# Editing a nanobody against an Enterococcus faecium death-on-curing toxin

The target is a type II toxin-antitoxin system death-on-curing family toxin from Enterococcus faecium.

Target sequence, possibly a single domain: MRYLSTKEIIKINAKVILRHSPGEMIGVKDANALDMAVKQPSQAVFNQELYPEVYEKAAILAINLAKKHPFHNGNKRTALVAMLLFLQWIVGNSGLELVDWFFIYFSLHNIYYTK

Starting nanobody, numbered sequentially along the chain: QVQLVESGGGLVQAGGSLRLSCAASGFTSEIIAIYWYRQAPGKEREWVAAIIPIVDAIRYADSVKGRFTISRDNAKNTVYLQMNSLKPEDTAVYYCNVETISPGGRVSSYWGQGTQVTVSA

In silico complex, binder last:
Amino acid sequence: MRYLSTKEIIKINAKVILRHSPGEMIGVKDANALDMAVKQPSQAVFNQELYPEVYEKAAILAINLAKKHPFHNGNKRTALVAMLLFLQWIVGNSGLELVDWFFIYFSLHNIYYTK
Amino acid sequence: QVQLVESGGGLVQAGGSLRLSCAASGFTSEIIAIYWYRQAPGKEREWVAAIIPIVDAIRYADSVKGRFTISRDNAKNTVYLQMNSLKPEDTAVYYCNVETISPGGRVSSYWGQGTQVTVSA
Repeated sequence: MRYLSTKEIIKINAKVILRHSPGEMIGVKDANALDMAVKQPSQAVFNQELYPEVYEKAAILAINLAKKHPFHNGNKRTALVAMLLFLQWIVGNSGLELVDWFFIYFSLHNIYYTK
Repeated sequence: QVQLVESGGGLVQAGGSLRLSCAASGFTSEIIAIYWYRQAPGKEREWVAAIIPIVDAIRYADSVKGRFTISRDNAKNTVYLQMNSLKPEDTAVYYCNVETISPGGRVSSYWGQGTQVTVSA
């Protein structure tokens, strides 16, 4: 399993701000929220993972980055890019089409924004 | 052990220039971002300029673009803020702020004590 590191997610945040909202402040707003968001996909209790499925891992990563606001700005875009990179790194060309990834994204988006 | 010391503040007339320094020492973790902030009396602290080494980027608040320049001397572990064309609105205490990341992925934030900049009309 290839998890994204804290440094990789910070780089994603800086890059999405520079590309899409260059006037906004870059940086970590809540270091504890960031640490938790990065580590929760691999969290286990008594050698049982709390998020055993790849899509569960991707979802909890994206939800925590988007909802817990670990950064000053760009949290939602960072969540999306981080989730897609996580899924692409693991799944690759293993038979999933880009349409399937957009469906997964829309499902997560509806859960997040309708609750 | 970690220490940030700002210097270079003072009194200057409008249109003048100052160069602020932030000398850093005792850092053992990787520096991921360096900021200048300022706080005027009765106002909230506001972001002014940033160096973000991990993406090789430099950024400025709109109110200081074209007048202020942030730079870094890695050999001296010192960050500078060159302030030109100063206005009375630039009067504030200026703070250096450094963010680091440990090998375990923990982000830490460090602040200096600040240096006063006063711009007279």

All structures and binding effects here are a prediction model's estimates, and none is a measurement.

## Mutant 1: A33F

Ala33, in the binder's CDR1, has no steady contact with the target. Replacing it with phenylalanine puts the mutant far behind the starting design in the prediction. No reliable binding pose emerges, perhaps because these surroundings cannot accommodate the ring.

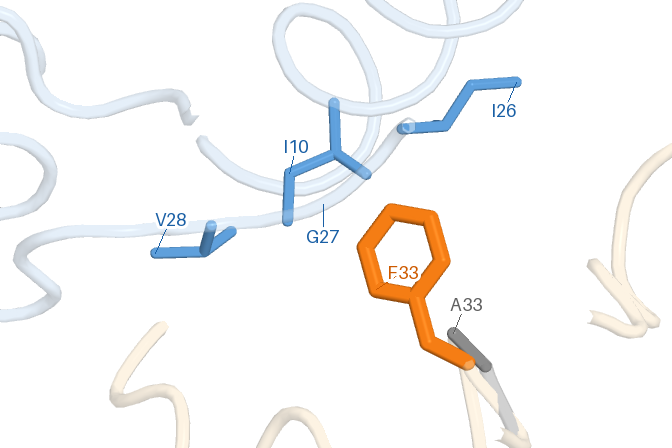
A33F overlaid on the earlier pose near target Ile10, Ile26, Gly27 and Val28, with the old side chain gray, the new one orange and target residues blue. These views use one predicted model apiece and draw its polar contacts as dashes; the text follows the consensus of the predictions, so the two can differ.

## Mutant 2: E30Q + I32Y

In CDR1, Glu30 forms a salt bridge with the target's Lys7, while Ile32 grazes target Ile10. The modelled interface deteriorates sharply, leaving the pose uncertain. Either the lost charge or the added bulk could be responsible.

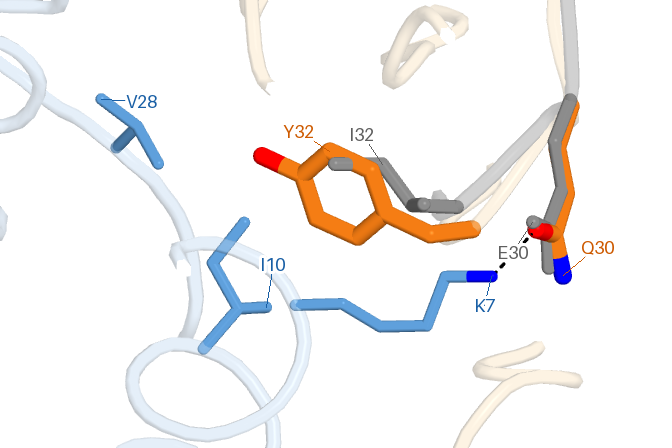
E30Q + I32Y near target Lys7, Ile10 and Val28.

## Mutant 3: E99D + I101Y + V107A

These edits all fall in CDR3. Glu99 brushes the target's Gly27 and Val28, Ile101 rests against its Thr6 and Lys7, and Val107 meets its Val28. The mutant is far inferior by the score and has no dependable pose, so the edits cannot be judged separately.

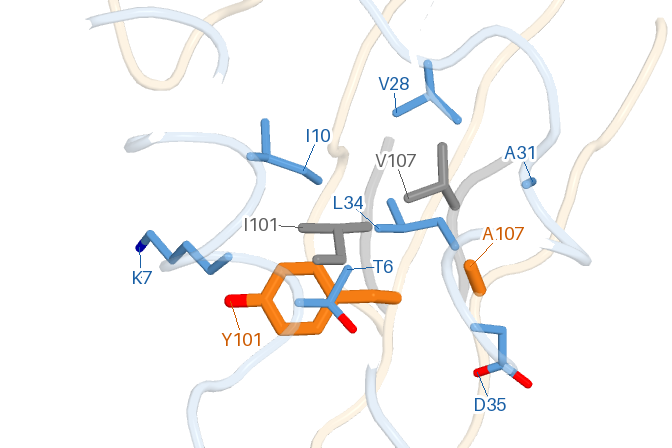
I101Y and V107A near target Thr6, Lys7, Val28 and Ala31.

## Mutant 4: I32V

Here Ile32, with its light touch on target Ile10, loses one carbon. The design comes out far behind in the prediction, without a trustworthy pose. So faint a contact does not explain this, though Ile32 may help shape CDR1.

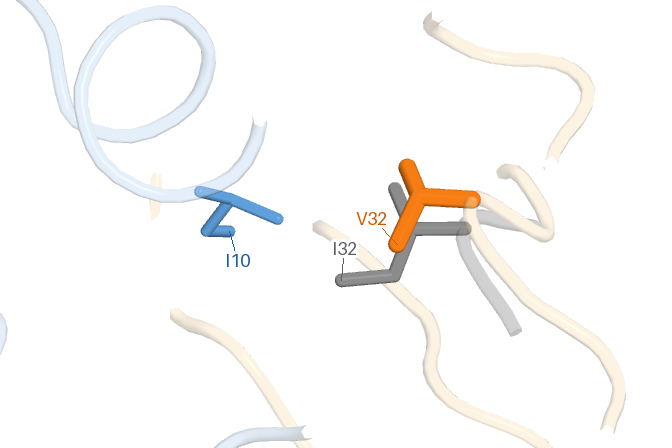
I32V beside target Ile10.

## Mutant 5: V107A

The binder's Val107, which lies against target Val28, now shrinks to alanine on its own. A large deterioration follows, and the model cannot settle on a pose. Alanine probably leaves a hydrophobic gap, which could also account for mutant 3.

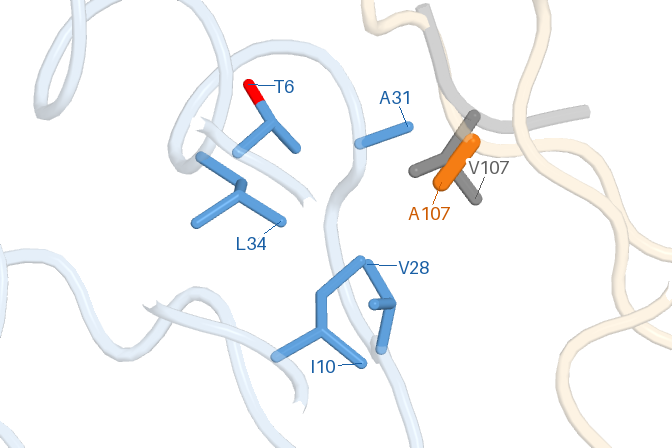
V107A near target Ile10, Val28, Ala31 and Leu34.

## Mutant 6: E30K

This edit reverses the charge of Glu30, the partner of target Lys7. By the score, the result is much inferior. The pose is again unresolved, plausibly because an attraction has become a repulsion. Both mutants that remove this acid have fared badly.

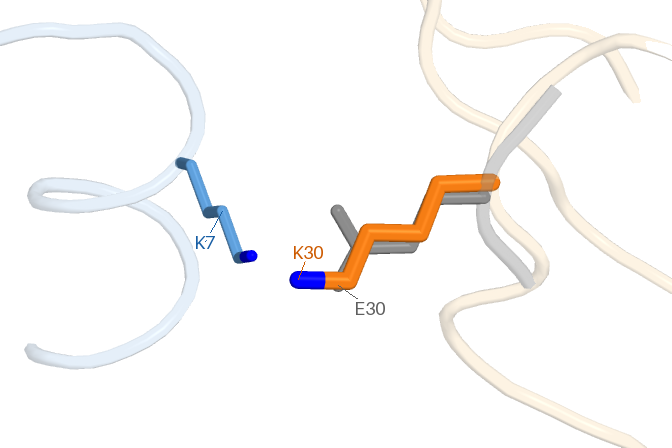
E30K overlaid on the earlier pose beside target Lys7.

## Mutant 7: E99D + R106S

CDR3's Arg106 hydrogen-bonds to the target's Asn32 and forms a salt bridge with its Asp35, whereas Glu99 only skims target Gly27 and Val28. Shortening both leaves the mutant far behind in the prediction, with no convincing pose. Arg106 has more contacts to lose, making serine the likelier cause.

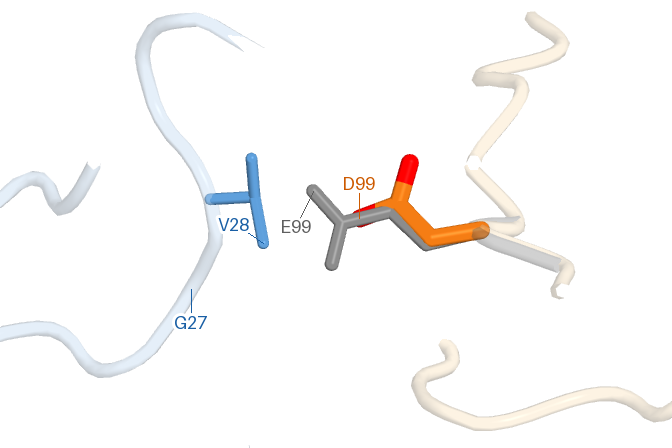
E99D overlaid on the earlier pose near target Gly27 and Val28.

## Mutant 8: E99D + G104S + R106S

The same pair is joined by an edit at CDR3's Gly104, which just reaches target Lys39. Once more the modelled interface deteriorates badly and the pose is uncertain. Ser104 does not rescue the pair, and the starting design remains the running best.

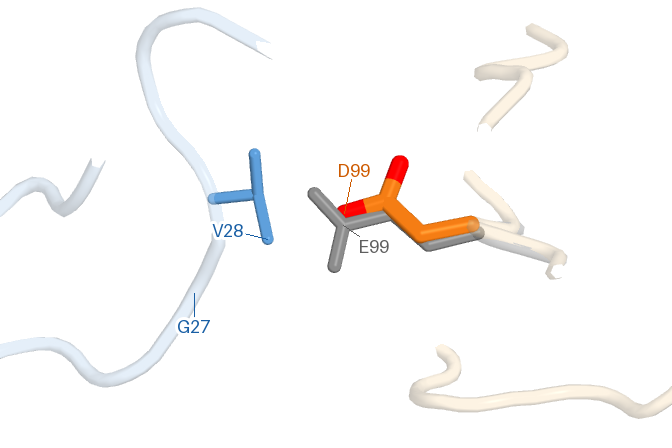
E99D from the triple mutant, overlaid on the earlier pose near target Gly27 and Val28.

## Mutant 9: I52Y + R106Y

Ile52 in CDR2 leans on the target's Ile26, and Arg106 engages its Asn32 and Asp35. With tyrosine at both positions, the mutant comes out ahead in the prediction and becomes the running best.

Tyr52 keeps the Ile26 contact. Tyr106 gives up the salt bridge but still hydrogen-bonds to Asn32, and lies against target Ala31 and Asp35. Elsewhere, binder Ile54 loses target Ile10. Tyrosine offers a broad face and a polar tip, which may suit these partly polar surfaces, but neither edit can be credited alone.

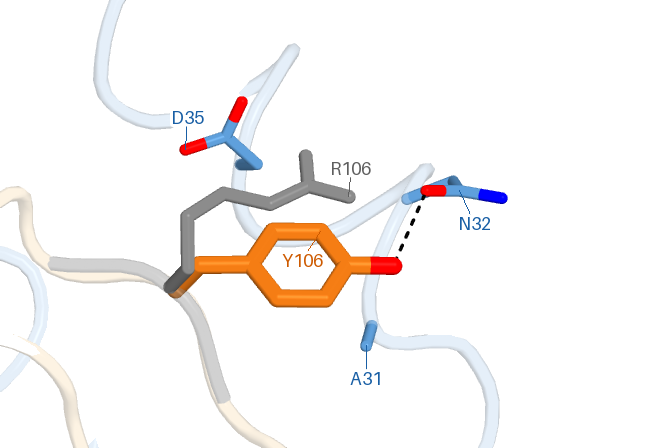
R106Y with target Ala31, Asn32 and Asp35.

## Mutant 10: A33F

Ala33, which lacks a steady target contact, again becomes phenylalanine, now alongside the two tyrosines. The modelled interface improves, and this is the new running best.

Phe33 nestles against the target's Ile10, Ile26 and Gly27, although binder Arg59 loses its packing and backbone hydrogen bond with target Pro22. The ring probably fills a hydrophobic hollow. The contrast with mutant 1 suggests that it needs one or both tyrosines: an edit's value depends on the sequence around it.

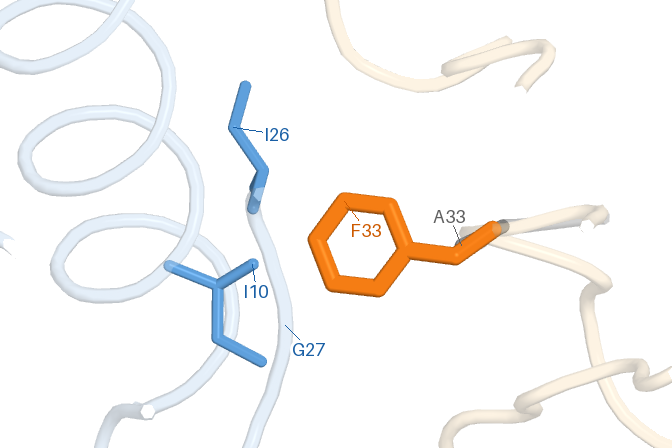
A33F with target Ile10, Ile26 and Gly27.

## Mutant 11: I54W

In the running best, CDR2's Ile54 sits against Lys7 and Lys11 on a target helix. Tryptophan here is far inferior by the score.

It keeps both lysines and adds target Ile10, while target Leu18 trades contact with binder Arg59 for Val55. These contacts do not explain the drop, though the bulky ring may shift CDR2.

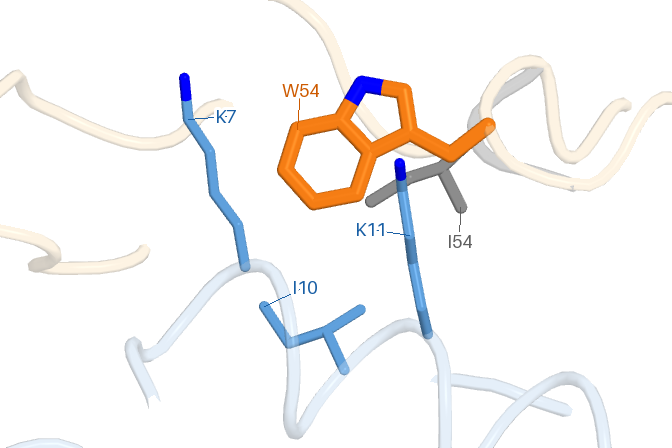
I54W with target Lys7, Ile10 and Lys11.

## Mutant 12: Y52V + Y106I + V107L

The binder's Tyr52 now both rests on target Ile26 and hydrogen-bonds to its backbone. Tyr106 covers target Ala31, Asn32 and Asp35, and Val107 meets target Val28. Changing all three sends the design far behind in the prediction, with no reliable pose. The replacements for the tyrosines lack both ring and hydroxyl, a plausible cause, but Leu107 may contribute.

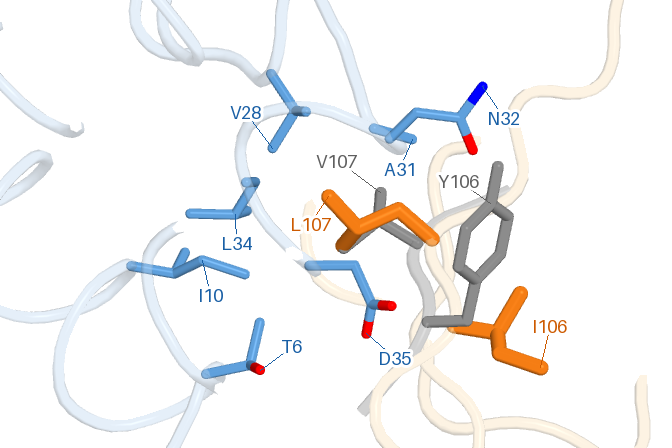
Y106I and V107L overlaid on the earlier pose near target Val28, Ala31, Asn32 and Asp35.

## Mutant 13: Y52I + Y106S

Tyr52, on target Ile26, reverts to isoleucine, and Tyr106, on target Ala31, Asn32 and Asp35, becomes serine. The modelled interface deteriorates severely and no firm pose remains. As in mutants 1 and 12, Phe33 is present without either tyrosine, which supports the idea that it depends on them.

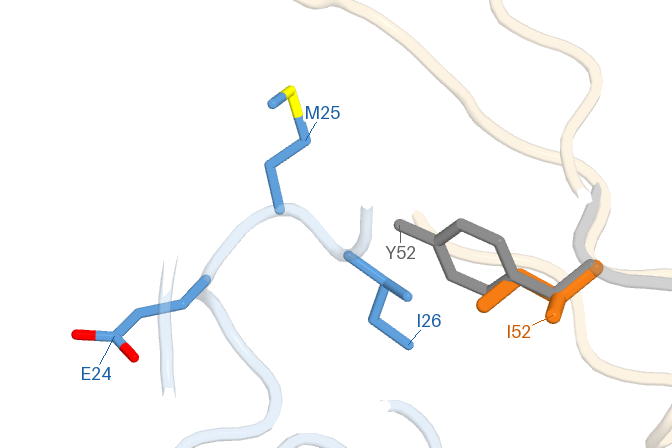
Y52I overlaid on the earlier pose near target Glu24, Met25 and Ile26.

## Mutant 14: V55I + R59H + Y106N

In CDR2, Val55 touches the target's Lys11, Ala14 and Lys15, and Arg59 touches its Leu18. Tyr106 spans target Ala31, Asn32 and Asp35. This combination is inferior by the score.

Ile55 keeps the same partners, and His59 adds target Ile26 and a hydrogen bond to the target's Pro22 backbone. Asn106, however, scarcely reaches Asp35. Binder Tyr52 also loses its hydrogen bond, and binder Ala57 leaves Leu18. The retreat at position 106 is a likely cause, though it is not isolated.

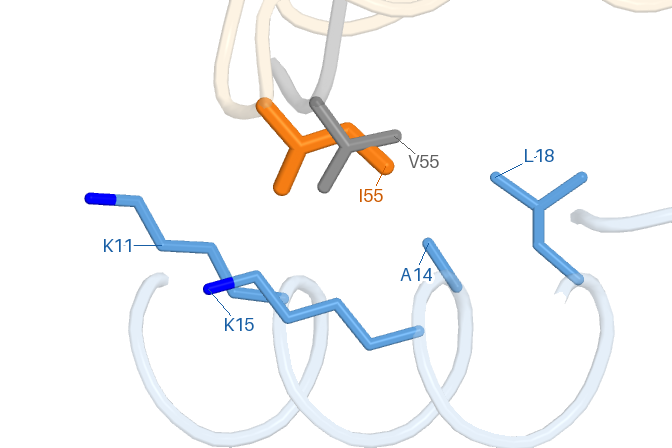
V55I with target Lys11, Ala14, Lys15 and Leu18.

## Mutant 15: V107L

Val107, against target Val28, grows by one carbon. The mutant comes out behind in the prediction.

Leu107 reaches target Ile10 and Ala31 as well as Val28, and binder Val55 gains target Leu18. But neighbouring Tyr106 loses its packing on target Ala31 and Asp35 and its hydrogen bond to target Asn32. Leucine seems to displace the tyrosine. With alanine also disfavored, valine looks well sized for this spot.

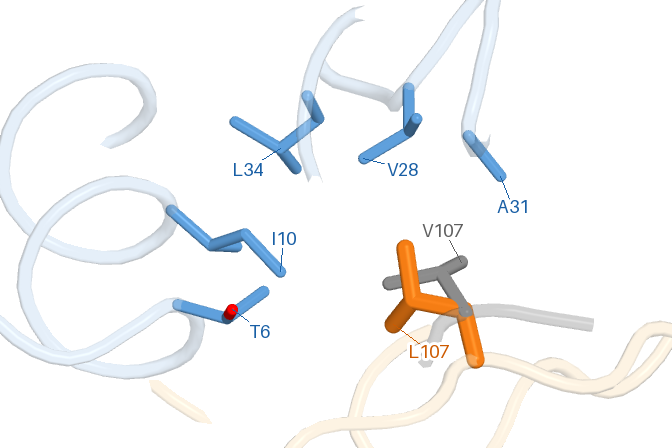
V107L with target Ile10, Val28 and Ala31.

## Mutant 16: G105P

CDR3's Gly105 hydrogen-bonds through its backbone to target Thr6. With proline here, the modelled interface deteriorates greatly.

Pro105 touches target Thr6 and Lys39, and binder Val55 gains target Leu18, but the hydrogen bond disappears. Tyr106 also loses its packing on target Ala31 and its bond to target Asn32. Proline has no backbone NH and restricts the chain, so it probably distorts this turn.

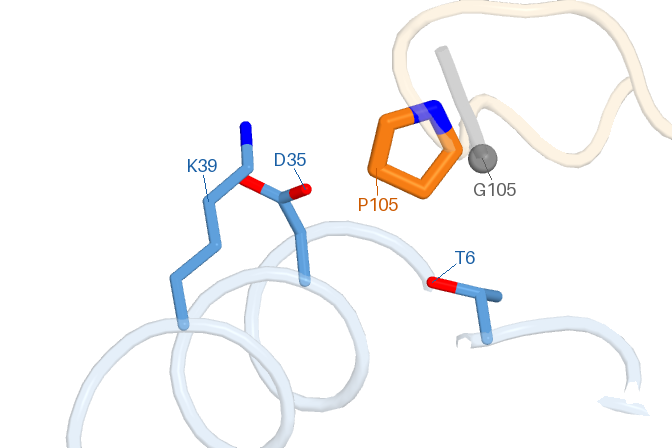
G105P near target Thr6, Asp35 and Lys39.

## Mutant 17: I101L

The binder's Ile101, resting on target Thr6 and Lys7, is exchanged for its isomer. The prediction is essentially unchanged, and the running best stays. Leucine keeps both contacts, suggesting that the exact branching matters little here.

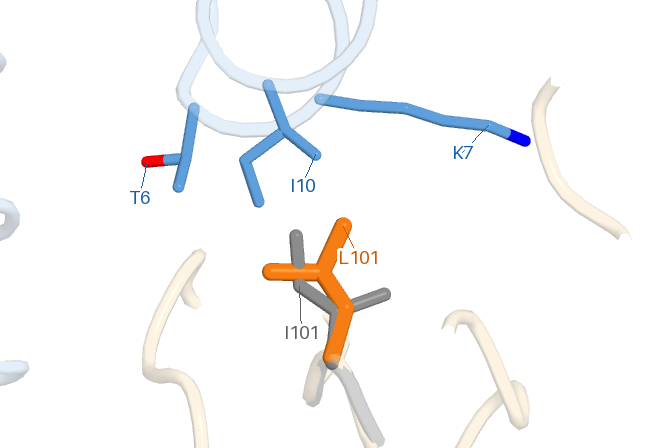
I101L near target Thr6, Lys7 and Ile10.

## Mutant 18: I54V

Ile54, against target Lys7 and Lys11, is trimmed to valine. The two designs are about level by the score, so the edit is not kept. Val54 retains both lysines, although binder Ala57 loses target Leu18. A compact aliphatic group appears sufficient for the lysines' hydrocarbon stems.

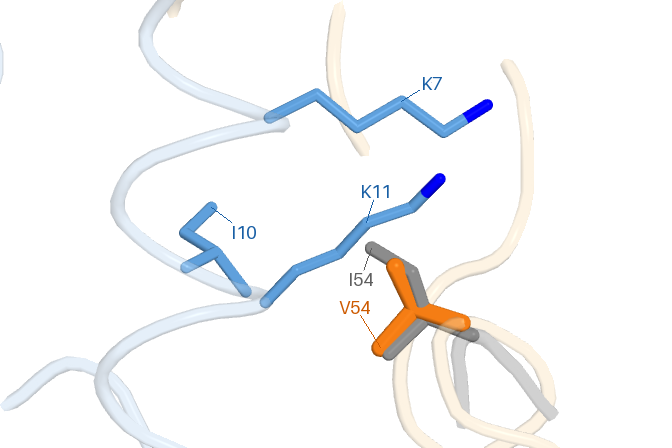
I54V near target Lys7, Ile10 and Lys11.

## Mutant 19: R59Q + E99D + G104S

Binder Arg59 lies against target Leu18, Glu99 grazes target Gly27 and Val28, and Gly104 brushes target Lys39. The mutant comes out ahead in the prediction, and all three edits are kept.

Gln59 retains Leu18 and hydrogen-bonds to the backbone of target Pro22 and Glu24. Asp99 has no steady contact, and Ser104 still only brushes Lys39. Glutamine's amide suits exposed loop backbone, so it is the likeliest contributor, though it is untested alone. Asp99 and Ser104 are tolerated here, which further implicates Ser106 in mutants 7 and 8.

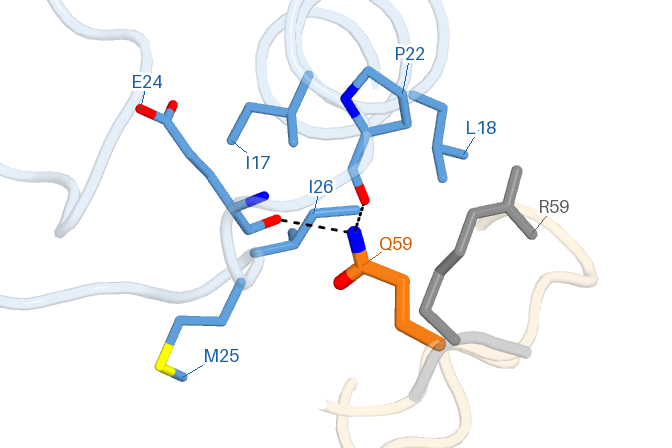
R59Q near target Leu18, Pro22, Glu24 and Met25.

## The final design

Mutant 19 is the overall best, carrying A33F + I52Y + R59Q + E99D + G104S + R106Y. It is far superior to the start by the score, and its interface is predicted with confidence.

Final sequence: QVQLVESGGGLVQAGGSLRLSCAASGFTSEIIFIYWYRQAPGKEREWVAAIYPIVDAIQYADSVKGRFTISRDNAKNTVYLQMNSLKPEDTAVYYCNVDTISPSGYVSSYWGQGTQVTVSA

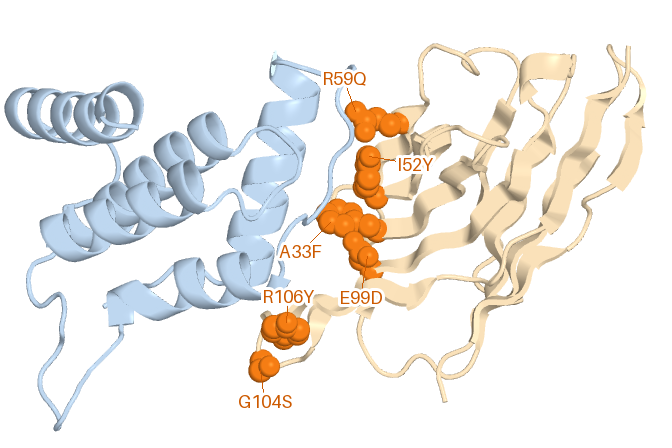
The final complex, with the target pale blue, the binder pale orange and side chains that differ from the start as orange spheres.

## What this target wants from a binder

The predictions favor aromatic cover for the target loop around Ile26. Binder Phe33 bridges that loop and target Ile10, provided it has support from one or both of Tyr52 and Tyr106. The loop's backbone offers hydrogen bonds to binder Tyr35, Tyr52 and Gln59, while binder Tyr35 and Trp47, never edited, cover target Met25.

Along the target helix from Thr6 to Leu18, the favored design has an acid at binder position 30 for Lys7, and compact aliphatic side chains at 54, 55, 57 and 101. In CDR3, it has glycine at 105 for the bond to target Thr6, tyrosine at 106 for target Ala31, Asn32 and Asp35, and valine at 107 for target Val28.

The predictions argue against reversing the charge at binder position 30, trimming Ile32, placing tryptophan at 54 or proline at 105, resizing Val107, and removing both introduced tyrosines. Extra contacts at one position are a poor guide when they cost a neighbour its hold on the target.